Scientist: How does the starting antibody Fv sit on its target, a nucleotidyltransferase?

Target: MDEIGKIVSGFDYVSAAYVFGSYVHNDDFNDIDAALVISKELNPYTSFKFEMVVARELERRIKPRFEFDVKILNHSPIEFQYEVLKDGEAVFLRDRDHLCKLSLC

Starting design: VH: EVQLVESGGGLVQPGGSLRLSCAASGFSISTYAISWVRQAPGKGLEWVASINLKYGIIDYADSVKGRFTISADTSKNTAYLQMNSLRAEDTAVYYCARPKGLRRTLALWGQGTLVTVSS VL: DIQMTQSPSSLSASVGDRVTITCRASQDIDGYLAWYQQKPGKAPKLLIYSADLLKSGVPSRFSGSGSGTDFTLTISSLQPEDFATYYCQQAEDVPITFGQGTKVEIK

Predicted complex (target, then binder):
Amino acid sequence: MDEIGKIVSGFDYVSAAYVFGSYVHNDDFNDIDAALVISKELNPYTSFKFEMVVARELERRIKPRFEFDVKILNHSPIEFQYEVLKDGEAVFLRDRDHLCKLSLC
Amino acid sequence: EVQLVESGGGLVQPGGSLRLSCAASGFSISTYAISWVRQAPGKGLEWVASINLKYGIIDYADSVKGRFTISADTSKNTAYLQMNSLRAEDTAVYYCARPKGLRRTLALWGQGTLVTVSS
Amino acid sequence: DIQMTQSPSSLSASVGDRVTITCRASQDIDGYLAWYQQKPGKAPKLLIYSADLLKSGVPSRFSGSGSGTDFTLTISSLQPEDFATYYCQQAEDVPITFGQGTKVEIK
């Protein structure tokens, strides 16, 4: 958890990061779900590339090895934003006003 | 239950056309990619095409560019492979598969549908 | 395009043998390699992703290793149900490419 936040802090556009899903419930699943709140508007293709860059950095540095499923929370469906904010664990907060980047604001 | 079911295979003459369907259940094709992979009789696996509606990404193998079109209908939760100008070398079992998240690893496979291109 | 070269193309082994299959990429794919098992008349089944991560439900006798260009699938103690063809697949770039396959026959 702390190592995830440390790694994500190296990406200037990330305002907040959450870990959610089965990892938050301490399951032994192979994958970790992470959601990012970003401070820059990205088009769909650039969003795809950024999600992959963050995932690969986490996979390279985190031990033991996990595959990471990274999603940008900005402009995601409102039900998904709510689920992440309700049940997810914040592992990085750069900007306390990050919620104003989300559909819920 | 999460699954993929292919349909639309059959016998077709060279130069003909056929449309394959990939019906998804247990997840939405608006958020997950779908790929087509084919396997000629007694041969290995060959990726054909992928669609990811969420990111607006469509990719084709060089061997099918200009002849095949991948598409999706979110109201039916179904992906399609329109195959035109079919050749004998297109004879194969066609699988649809769901990549693992944004990865290119193919975690979920259908059972396949046979396409035979023969005079 | 990234070409995947798999060897051997076939092998025969006895129940209980240690079996090793290799896969080589034409360029660096980091650790983004998958292994699949395919039995006759069936769709491929994912065994291993990211070179060495075992998919849930796959027997622990299967393991993967390697990074960069050279990768290995190992079956530590071959079982009768392991008769199948095995494929590697690079997951680094488009076009997605597979090795030619390795047919494993049980004596």
């Amino acid at each position: 958890m702390d190592e995830i936040g440390k790694i994500v802090s190296g990406f200037d556009y990330v305002s907040a990061a959450y870990v959610f899903g089965s990892y938050v419930h301490n399951d032994d699943f192979n994958d970790i779900d992470a959601a990012l709140v970003i401070s820059k508007e990205l088009n769909p293709y650039t969003s795809f590339k950024f999600e992959m860059v963050v995932a690969r950095e986490l996979e390279r540095r985190i031990k033991p090895r996990f595959e990471f499923d990274v999603k940008i929370l900005n402009h995601s469906p409102i039900e998904f934003q709510y689920e992440v904010l309700k049940d997810g664990e914040a592992v990085f907060l750069r900007d306390r006003d990050h919620l104003c980047k989300l559909s819920l604001c | 239950e999460v699954q993929l079911v292919e349909s639309g295979g059959g016998l077709v003459q060279p130069g003909g056309s056929l449309r394959l369907s990939c019906a998804a259940s247990g997840f939405s094709i608006s958020t997950y990619a779908i790929s087509w992979v084919r396997q000629a009789p007694g041969k290995g696996l060959e990726w054909v095409a992928s669609i990811n509606l969420k990111y607006g990404i469509i990719d084709y193998a060089d061997s099918v560019k200009g002849r095949f079109t991948i598409s999706a209908d979110t109201s039916k939760n179904t992906a399609y492979l329109q195959m035109n100008s079919l050749r004998a070398e297109d004879t194969a079992v066609y699988y649809c598969a769901r990549p693992k998240g944004l990865r290119r690893t193919l975690a979920l496979w259908g059972q396949g549908t046979l396409v035979t291109v023969s005079s | 395009d990234i070409q995947m070269t798999q060897s051997p193309s076939s092998l025969s082994a006895s129940v209980g043998d240690r079996v090793t299959i290799t896969c080589r990429a034409s360029q660096d794919i980091d650790g983004y390699l998958a292994w699949y098992q395919q039995k006759p008349g069936k769709a491929p089944k994912l065994l291993i992703y990211s070179a060495d991560l075992l998919k849930s439900g796959v027997p622990s006798r299967f393991s993967g290793s390697g990074s960069g260009t050279d990768f290995t699938l190992t079956i530590s103690s071959l079982q009768p149900e392991d008769f199948a063809t095995y494929y590697c697949q690079q997951a680094e770039d488009v076009p997605i490419t597979f090795g030619q396959g390795t047919k494993v026959e049980i004596k």

Colleague: All structures and outcomes here are computational predictions, so the effects on binding are plausible guesses, not measured results. H: and L: mark the antibody's heavy and light chains, each numbered sequentially, and target residues have no prefix.

H:Tyr55, H:Ile57 and H:Leu102 gather around Phe48 on a target helix. H:Lys100 and H:Arg103 pair with the acidic Asp31, Glu59 and Glu67, while L:Asp52 and L:Glu92 pair with Arg65 and Arg56.

Scientist: What happens with H:Lys54→Val, H:Tyr55→Val, H:Lys100→Glu and L:Tyr32→Asp? H:Lys54 grazes Pro44, H:Tyr55 lies against Pro44, Phe48 and Glu51, H:Lys100 bridges Asp31 and Glu67, and L:Tyr32 meets Arg56 and Glu59.

Colleague: That mutant scores far below the start, and the model cannot place it reliably. Removing a ring and putting acids beside target acids could both hurt.

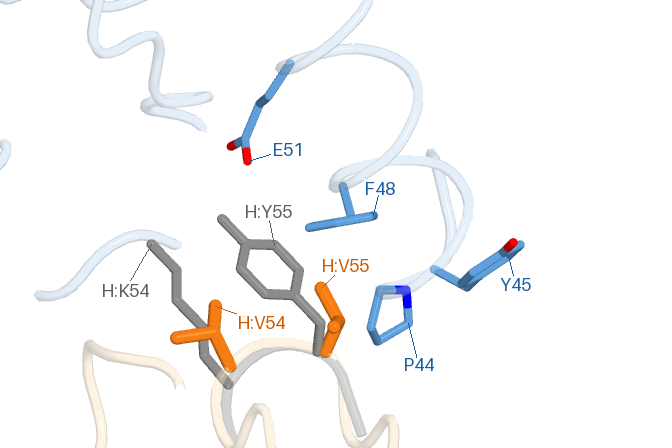
H:Tyr55→Val and H:Lys54→Val are overlaid on the earlier pose near Pro44, Phe48 and Glu51, with old side chains gray, new ones orange and target residues blue. Only one of the repeated predictions is pictured each time, with dashes for its possible hydrogen bonds; a bond that most other predictions lack is treated as absent in the text.

Scientist: And L:Tyr32→Phe, L:Tyr49→Met and L:Ser50→Ile? Their hydroxyls face Glu59, Asp31 and Glu67, respectively.

Colleague: It is predicted to bind much worse, with no dependable pose. None of the replacement side chains can hydrogen-bond to those acids, which may be why.

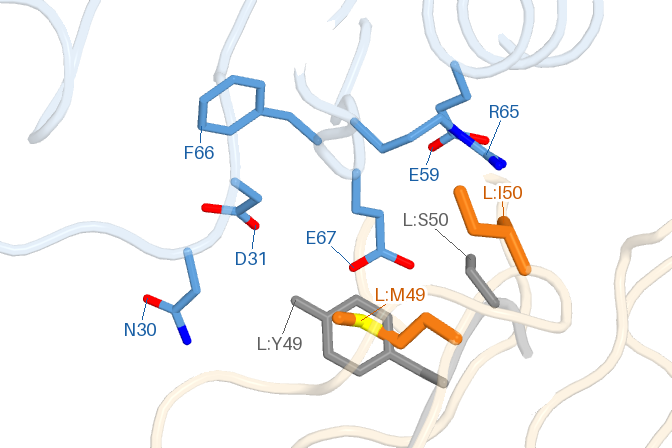
L:Ser50→Ile and L:Tyr49→Met are shown with Asp31, Arg65 and Glu67.

Scientist: Take H:Gly56→Glu, H:Arg104→Trp and L:Glu92→Asp. The glycine has no lasting contact, H:Arg104 sits near Arg56, and L:Glu92 pairs with Arg56.

Colleague: The combination is computed to be favorable and becomes the working design. H:Glu56 reaches Pro44, H:Trp104 rests on Phe48, and L:Asp92 keeps the salt bridge while adding a backbone hydrogen bond to Arg56. Relief of charge repulsion may help, though the credit cannot be divided.

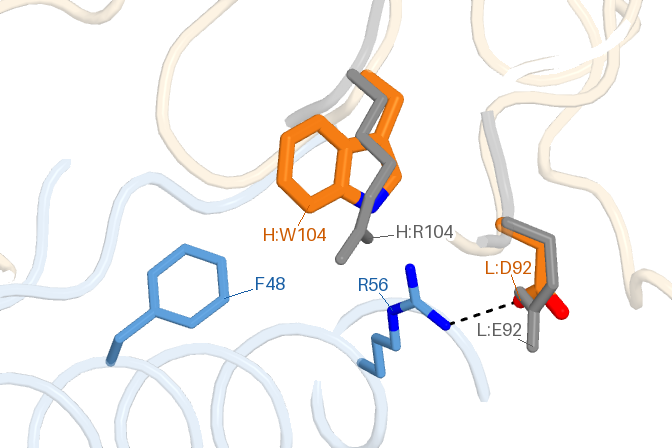
L:Glu92→Asp and H:Arg104→Trp appear with Phe48 and Arg56.

Scientist: What about H:Tyr55→Phe, H:Arg103→Gln and L:Ser50→Ala? The tyrosine hydrogen-bonds to Glu51, the arginine bridges Glu59 and Glu67, and the serine bonds to Arg65 and Glu67.

Colleague: This falls far below the working design in score, and the pose moves. Phenylalanine still packs but loses the Glu51 bond, glutamine trades both salt bridges for a hydrogen bond to Glu59, and alanine only brushes Arg65. Packing apparently cannot replace those polar links.

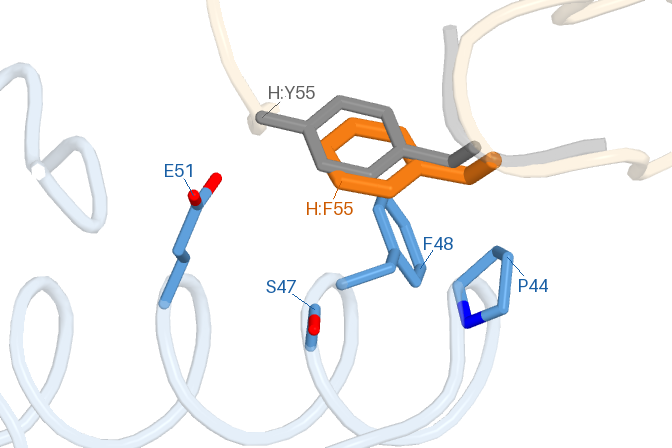
H:Tyr55→Phe is shown among Pro44, Ser47, Phe48 and Glu51.

Scientist: Suppose we make H:Arg103→Trp, L:Asp52→Glu, L:Leu53→Met and L:Lys55→His. Besides the arginine's bridges, that involves L:Asp52 pairing with Arg65, L:Leu53 against Phe66, and L:Lys55 against Asp28 and Phe29.

Colleague: Predicted binding is much worse. Tryptophan and histidine find no stable partner, and the longer acid hardly reaches Arg65. Methionine spreads over Asn30, Arg65 and Phe66, but the lost salt bridges probably outweigh that.

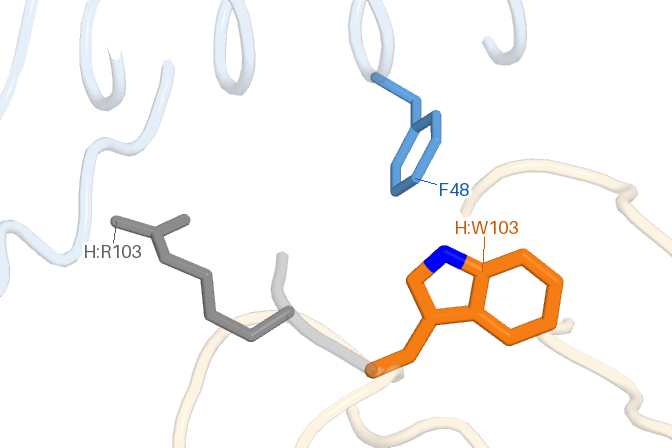
H:Arg103→Trp is shown with Phe48, the old binder overlaid on the new pose.

Scientist: How do H:Pro99→His, H:Leu102→Phe, L:Tyr32→Arg and L:Ala91→Ser fare? The proline has no regular partner, the leucine contacts Phe48 and Glu51, the tyrosine meets Arg56 and Glu59, and the alanine skims Arg56.

Colleague: They score above the working design and are carried forward. H:Tyr55 gains Ser47 and H:Arg103 gains Met52. Yet the histidine makes no steady contact, the phenylalanine and serine touch only lightly, and L:Arg32 lies against the like-charged Arg56. The mutated residues' own contacts don't explain the gain.

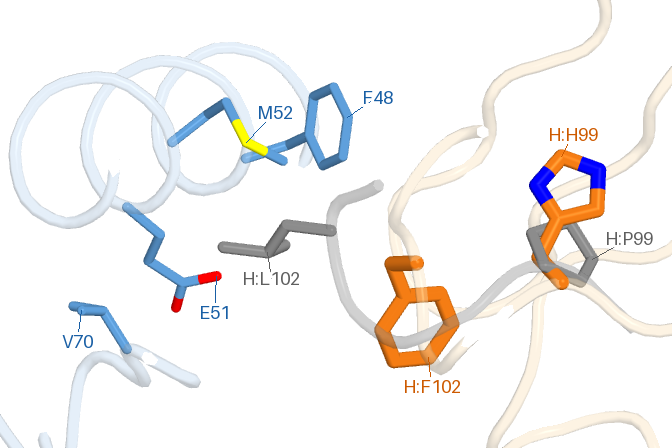
H:Leu102→Phe and H:Pro99→His appear with Phe48, Glu51 and Met52.

Scientist: Consider H:Tyr55→Gln, L:Arg32→Trp, L:Asp52→Gln and L:Lys55→Met. The old residues meet the Phe48 patch, Arg56, Arg65, and Asp28 and Phe29, in that order.

Colleague: The set is computed to be strongly unfavorable, and its placement is uncertain. Losing both the tyrosine's broad face and the charge opposite Arg65 is a plausible cause.

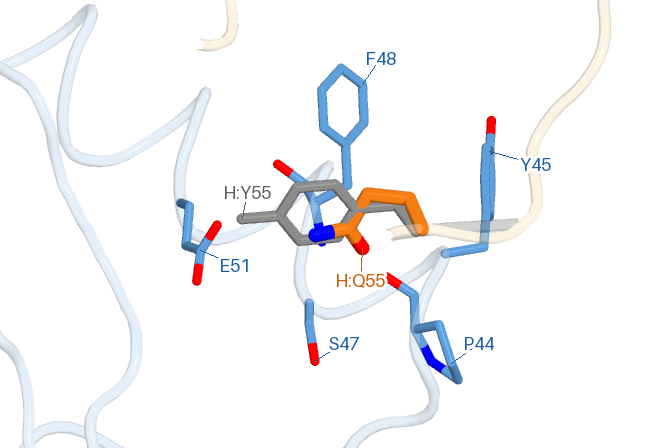
H:Tyr55→Gln is overlaid on the earlier pose beside Pro44, Phe48 and Glu51.

Scientist: What of H:Ile57→Trp, H:Lys100→Tyr and H:Phe102→Tyr? The isoleucine lies on Tyr45 and Phe48, the lysine touches Phe29 and bridges Asp31 and Glu67, and the phenylalanine grazes Phe48 and Met52.

Colleague: The mutant is predicted to bind worse. Tryptophan keeps the same neighbors, and H:Tyr102 settles onto Phe48 and Met52. H:Tyr100 keeps Phe29 but offers only a hydrogen bond to Asp31, suggesting that the acids prefer a positive charge.

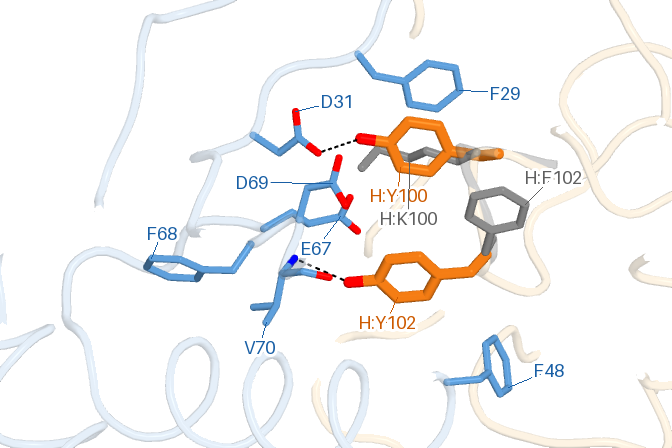
H:Phe102→Tyr and H:Lys100→Tyr are shown with Phe29, Asp31, Phe48 and Glu67.

Scientist: And H:Phe102→Tyr with H:Arg103→Met, L:Tyr49→Arg and L:Asp92→Ser? Beyond the phenylalanine's light contacts, H:Arg103 holds Glu59 and the Phe68 backbone, L:Tyr49 lies on Phe29 and Glu67, and L:Asp92 holds Arg56.

Colleague: It scores far below the working design. L:Arg49 bridges Asp31 and Glu67, and H:Tyr102 takes over the Phe68 bond. However, methionine only leans on Glu67 and serine scarcely meets Arg56, so the new bridges seem not to compensate for the old.

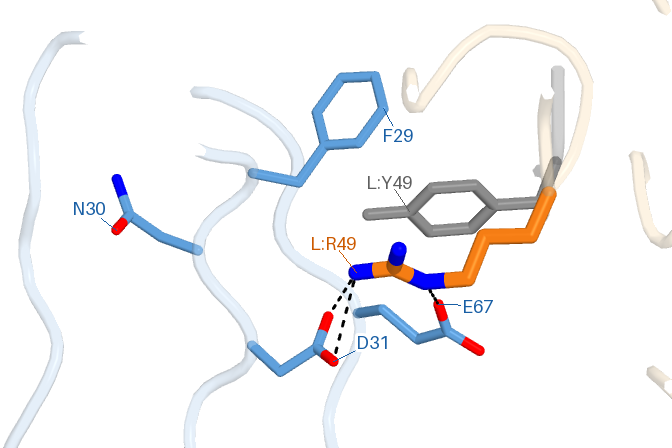
L:Tyr49→Arg appears with Phe29, Asn30, Asp31 and Glu67.

Scientist: How about H:Tyr55→Trp, L:Arg32→Glu and L:Leu53→Asp? These residues currently meet the Phe48 patch, Arg56 and Phe66.

Colleague: Much worse binding is predicted, without a trustworthy pose. An acid near Arg56 sounds attractive, but Glu59 is nearby too. Tryptophan may also fit poorly, and aspartate is an unlikely partner for the Phe66 ring.

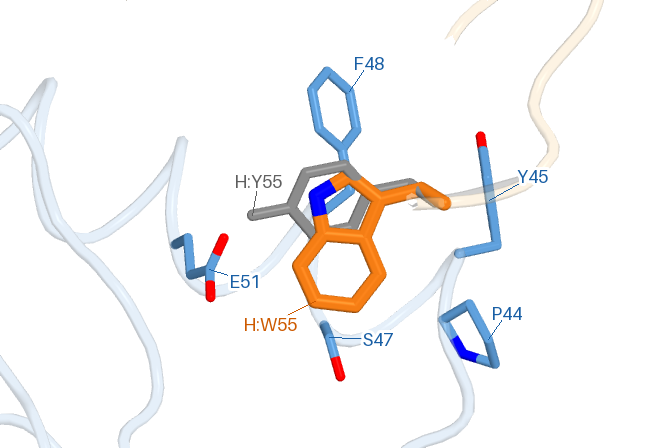
H:Tyr55→Trp is overlaid on the earlier pose near Pro44, Ser47, Phe48 and Glu51.

Scientist: Take H:Thr31→Asp, L:Lys55→Tyr and L:Ile96→Leu. Only the lysine has steady contacts, with Asp28 and Phe29.

Colleague: This is computed to be favorable, making it the new working design. None of the new residues holds on to the target. L:Tyr49 regains a hydrogen bond to Asp31 and L:Leu53 reaches Asn30, while contacts with Phe29 and that of H:Trp104 with Phe48 fade. The benefit may be indirect.

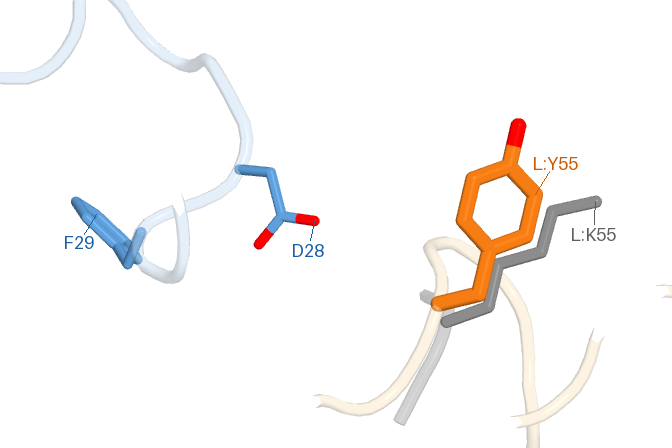
L:Lys55→Tyr is shown with Asp28 and Phe29.

Scientist: What comes of H:Asn52→Asp, H:Phe102→Ile, L:Gly31→Ala and L:Tyr49→Met? The asparagine and phenylalanine brush Phe48, the glycine brushes Arg65, and the tyrosine bonds to Asp31 and lies on Glu67.

Colleague: The score drops far below the working design's. Isoleucine packs against Phe48, Glu51 and Met52, alanine changes little, and aspartate loses touch. Methionine keeps Glu67 but gives up Asp31, a possible source of the damage.

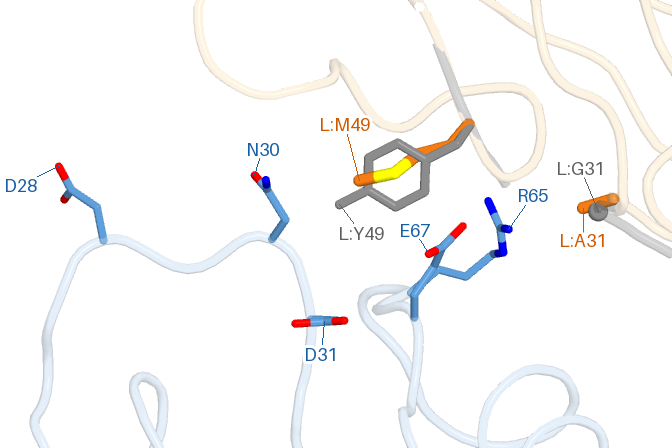
L:Tyr49→Met and L:Gly31→Ala appear with Asp31, Arg65 and Glu67.

Scientist: Consider H:Tyr55→Gln, H:Phe102→Met, L:Asp30→Tyr and L:Gly31→Arg. The tyrosine covers the Phe48 patch, the phenylalanine skims it, and both light-chain residues graze Arg65.

Colleague: It is predicted to bind worse, in a shifted pose. Glutamine moves to Lys71, Ser76 and Phe80, methionine meets Asp69 and Lys71, and H:Ile57 leaves Tyr45 and Phe48. L:Tyr30 lies on Arg56, and L:Arg31 meets the like-charged Arg65. H:Tyr55 may help keep the heavy chain in place.

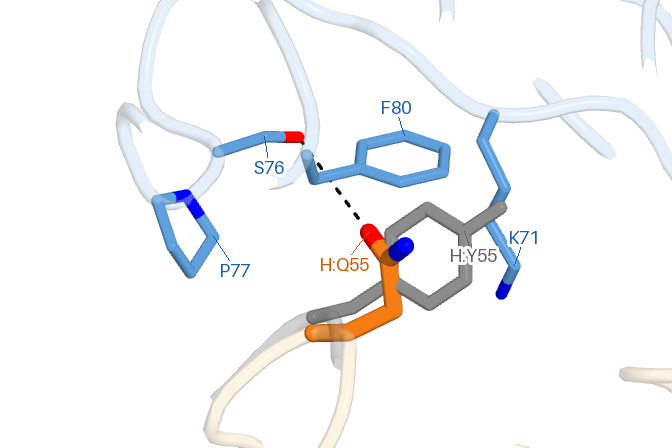
H:Tyr55→Gln is shown with Lys71, Ser76, Pro77 and Phe80, the old binder overlaid on the new pose.

Scientist: And L:Gly31→Leu, L:Ser56→Leu and L:Ser91→Arg? The glycine grazes Arg65, L:Ser56 has no stable contact, and L:Ser91 grazes Arg56.

Colleague: Together they are computed to be very unfavorable. L:Leu31 packs against Arg65, L:Leu56 brushes Asn30, and L:Arg91 bridges Glu67. Those gains don't explain the result, though the added bulk may disturb the fit, since L:Tyr49 stops packing on Asp31.

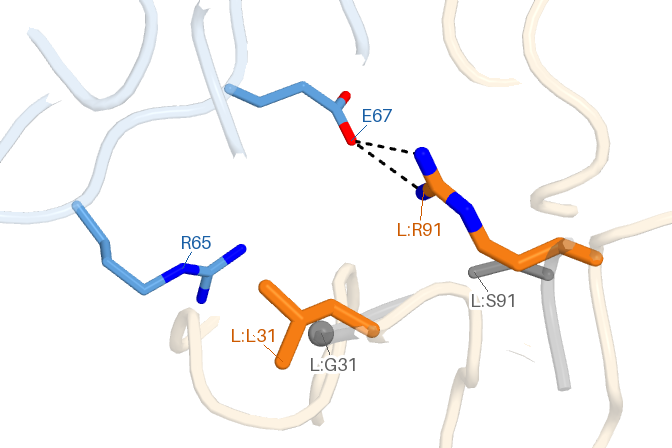
L:Ser91→Arg and L:Gly31→Leu appear with Arg65 and Glu67.

Scientist: What about H:Trp104→Pro with the reversions L:Arg32→Tyr, L:Ser91→Ala and L:Asp92→Glu? All four old residues are at Arg56, the tryptophan and serine only lightly.

Colleague: That scores below the working design. Tyrosine recovers its Glu59 bond, and proline and alanine lose contact. Glutamate keeps the salt bridge without the backbone bond. That loss, or proline reshaping the loop, could be responsible.

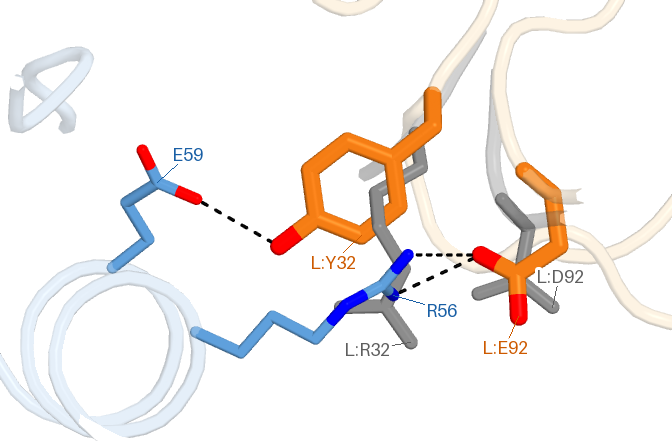
L:Arg32→Tyr and L:Asp92→Glu are shown with Arg56 and Glu59.

Scientist: Which design comes out best overall?

Colleague: The one carrying H:Thr31→Asp, H:Gly56→Glu, H:Pro99→His, H:Leu102→Phe, H:Arg104→Trp, L:Tyr32→Arg, L:Lys55→Tyr, L:Ala91→Ser, L:Glu92→Asp and L:Ile96→Leu. It is predicted to bind far better than the start, with a confidently modelled interface.

Final design: VH: EVQLVESGGGLVQPGGSLRLSCAASGFSISDYAISWVRQAPGKGLEWVASINLKYEIIDYADSVKGRFTISADTSKNTAYLQMNSLRAEDTAVYYCARHKGFRWTLALWGQGTLVTVSS VL: DIQMTQSPSSLSASVGDRVTITCRASQDIDGRLAWYQQKPGKAPKLLIYSADLLYSGVPSRFSGSGSGTDFTLTISSLQPEDFATYYCQQSDDVPLTFGQGTKVEIK

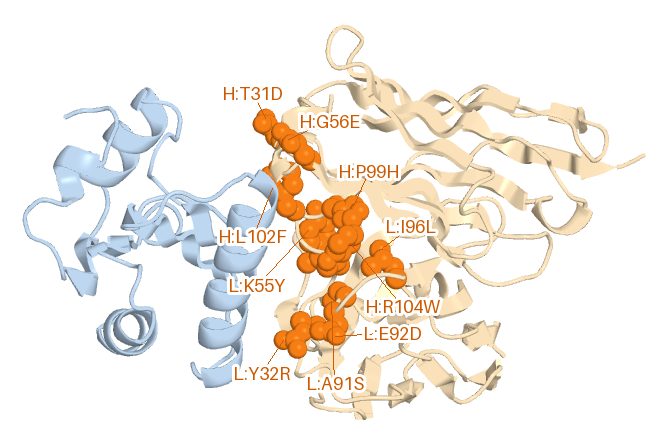
The final complex shows the target in pale blue, the binder in pale orange and side chains that differ from the start as orange spheres.

Scientist: So what does this target want from a binder?

Colleague: Every mutant combines mutations, so individual roles are inferred. The predictions favor H:Tyr55 and H:Ile57 on the patch around Phe48, with the tyrosine's hydroxyl available to Glu51. They favor positive side chains at H:Lys100, for Asp31 and Glu67, and H:Arg103, for Glu59. On the light chain, they favor the hydroxyls of L:Tyr49 and L:Ser50 facing Asp31 and Glu67, the nonpolar L:Leu53 against Phe66, and the short acids L:Asp52 and L:Asp92 opposite Arg65 and Arg56.

They disfavor replacing H:Tyr55, even with another aromatic, and trading those charges or hydroxyls for extra packing. Acids at L:32 and larger residues at L:31 appear only in lower-scoring mutants. The predicted gains come mostly from changes around the core of the interface that leave its key side chains in place.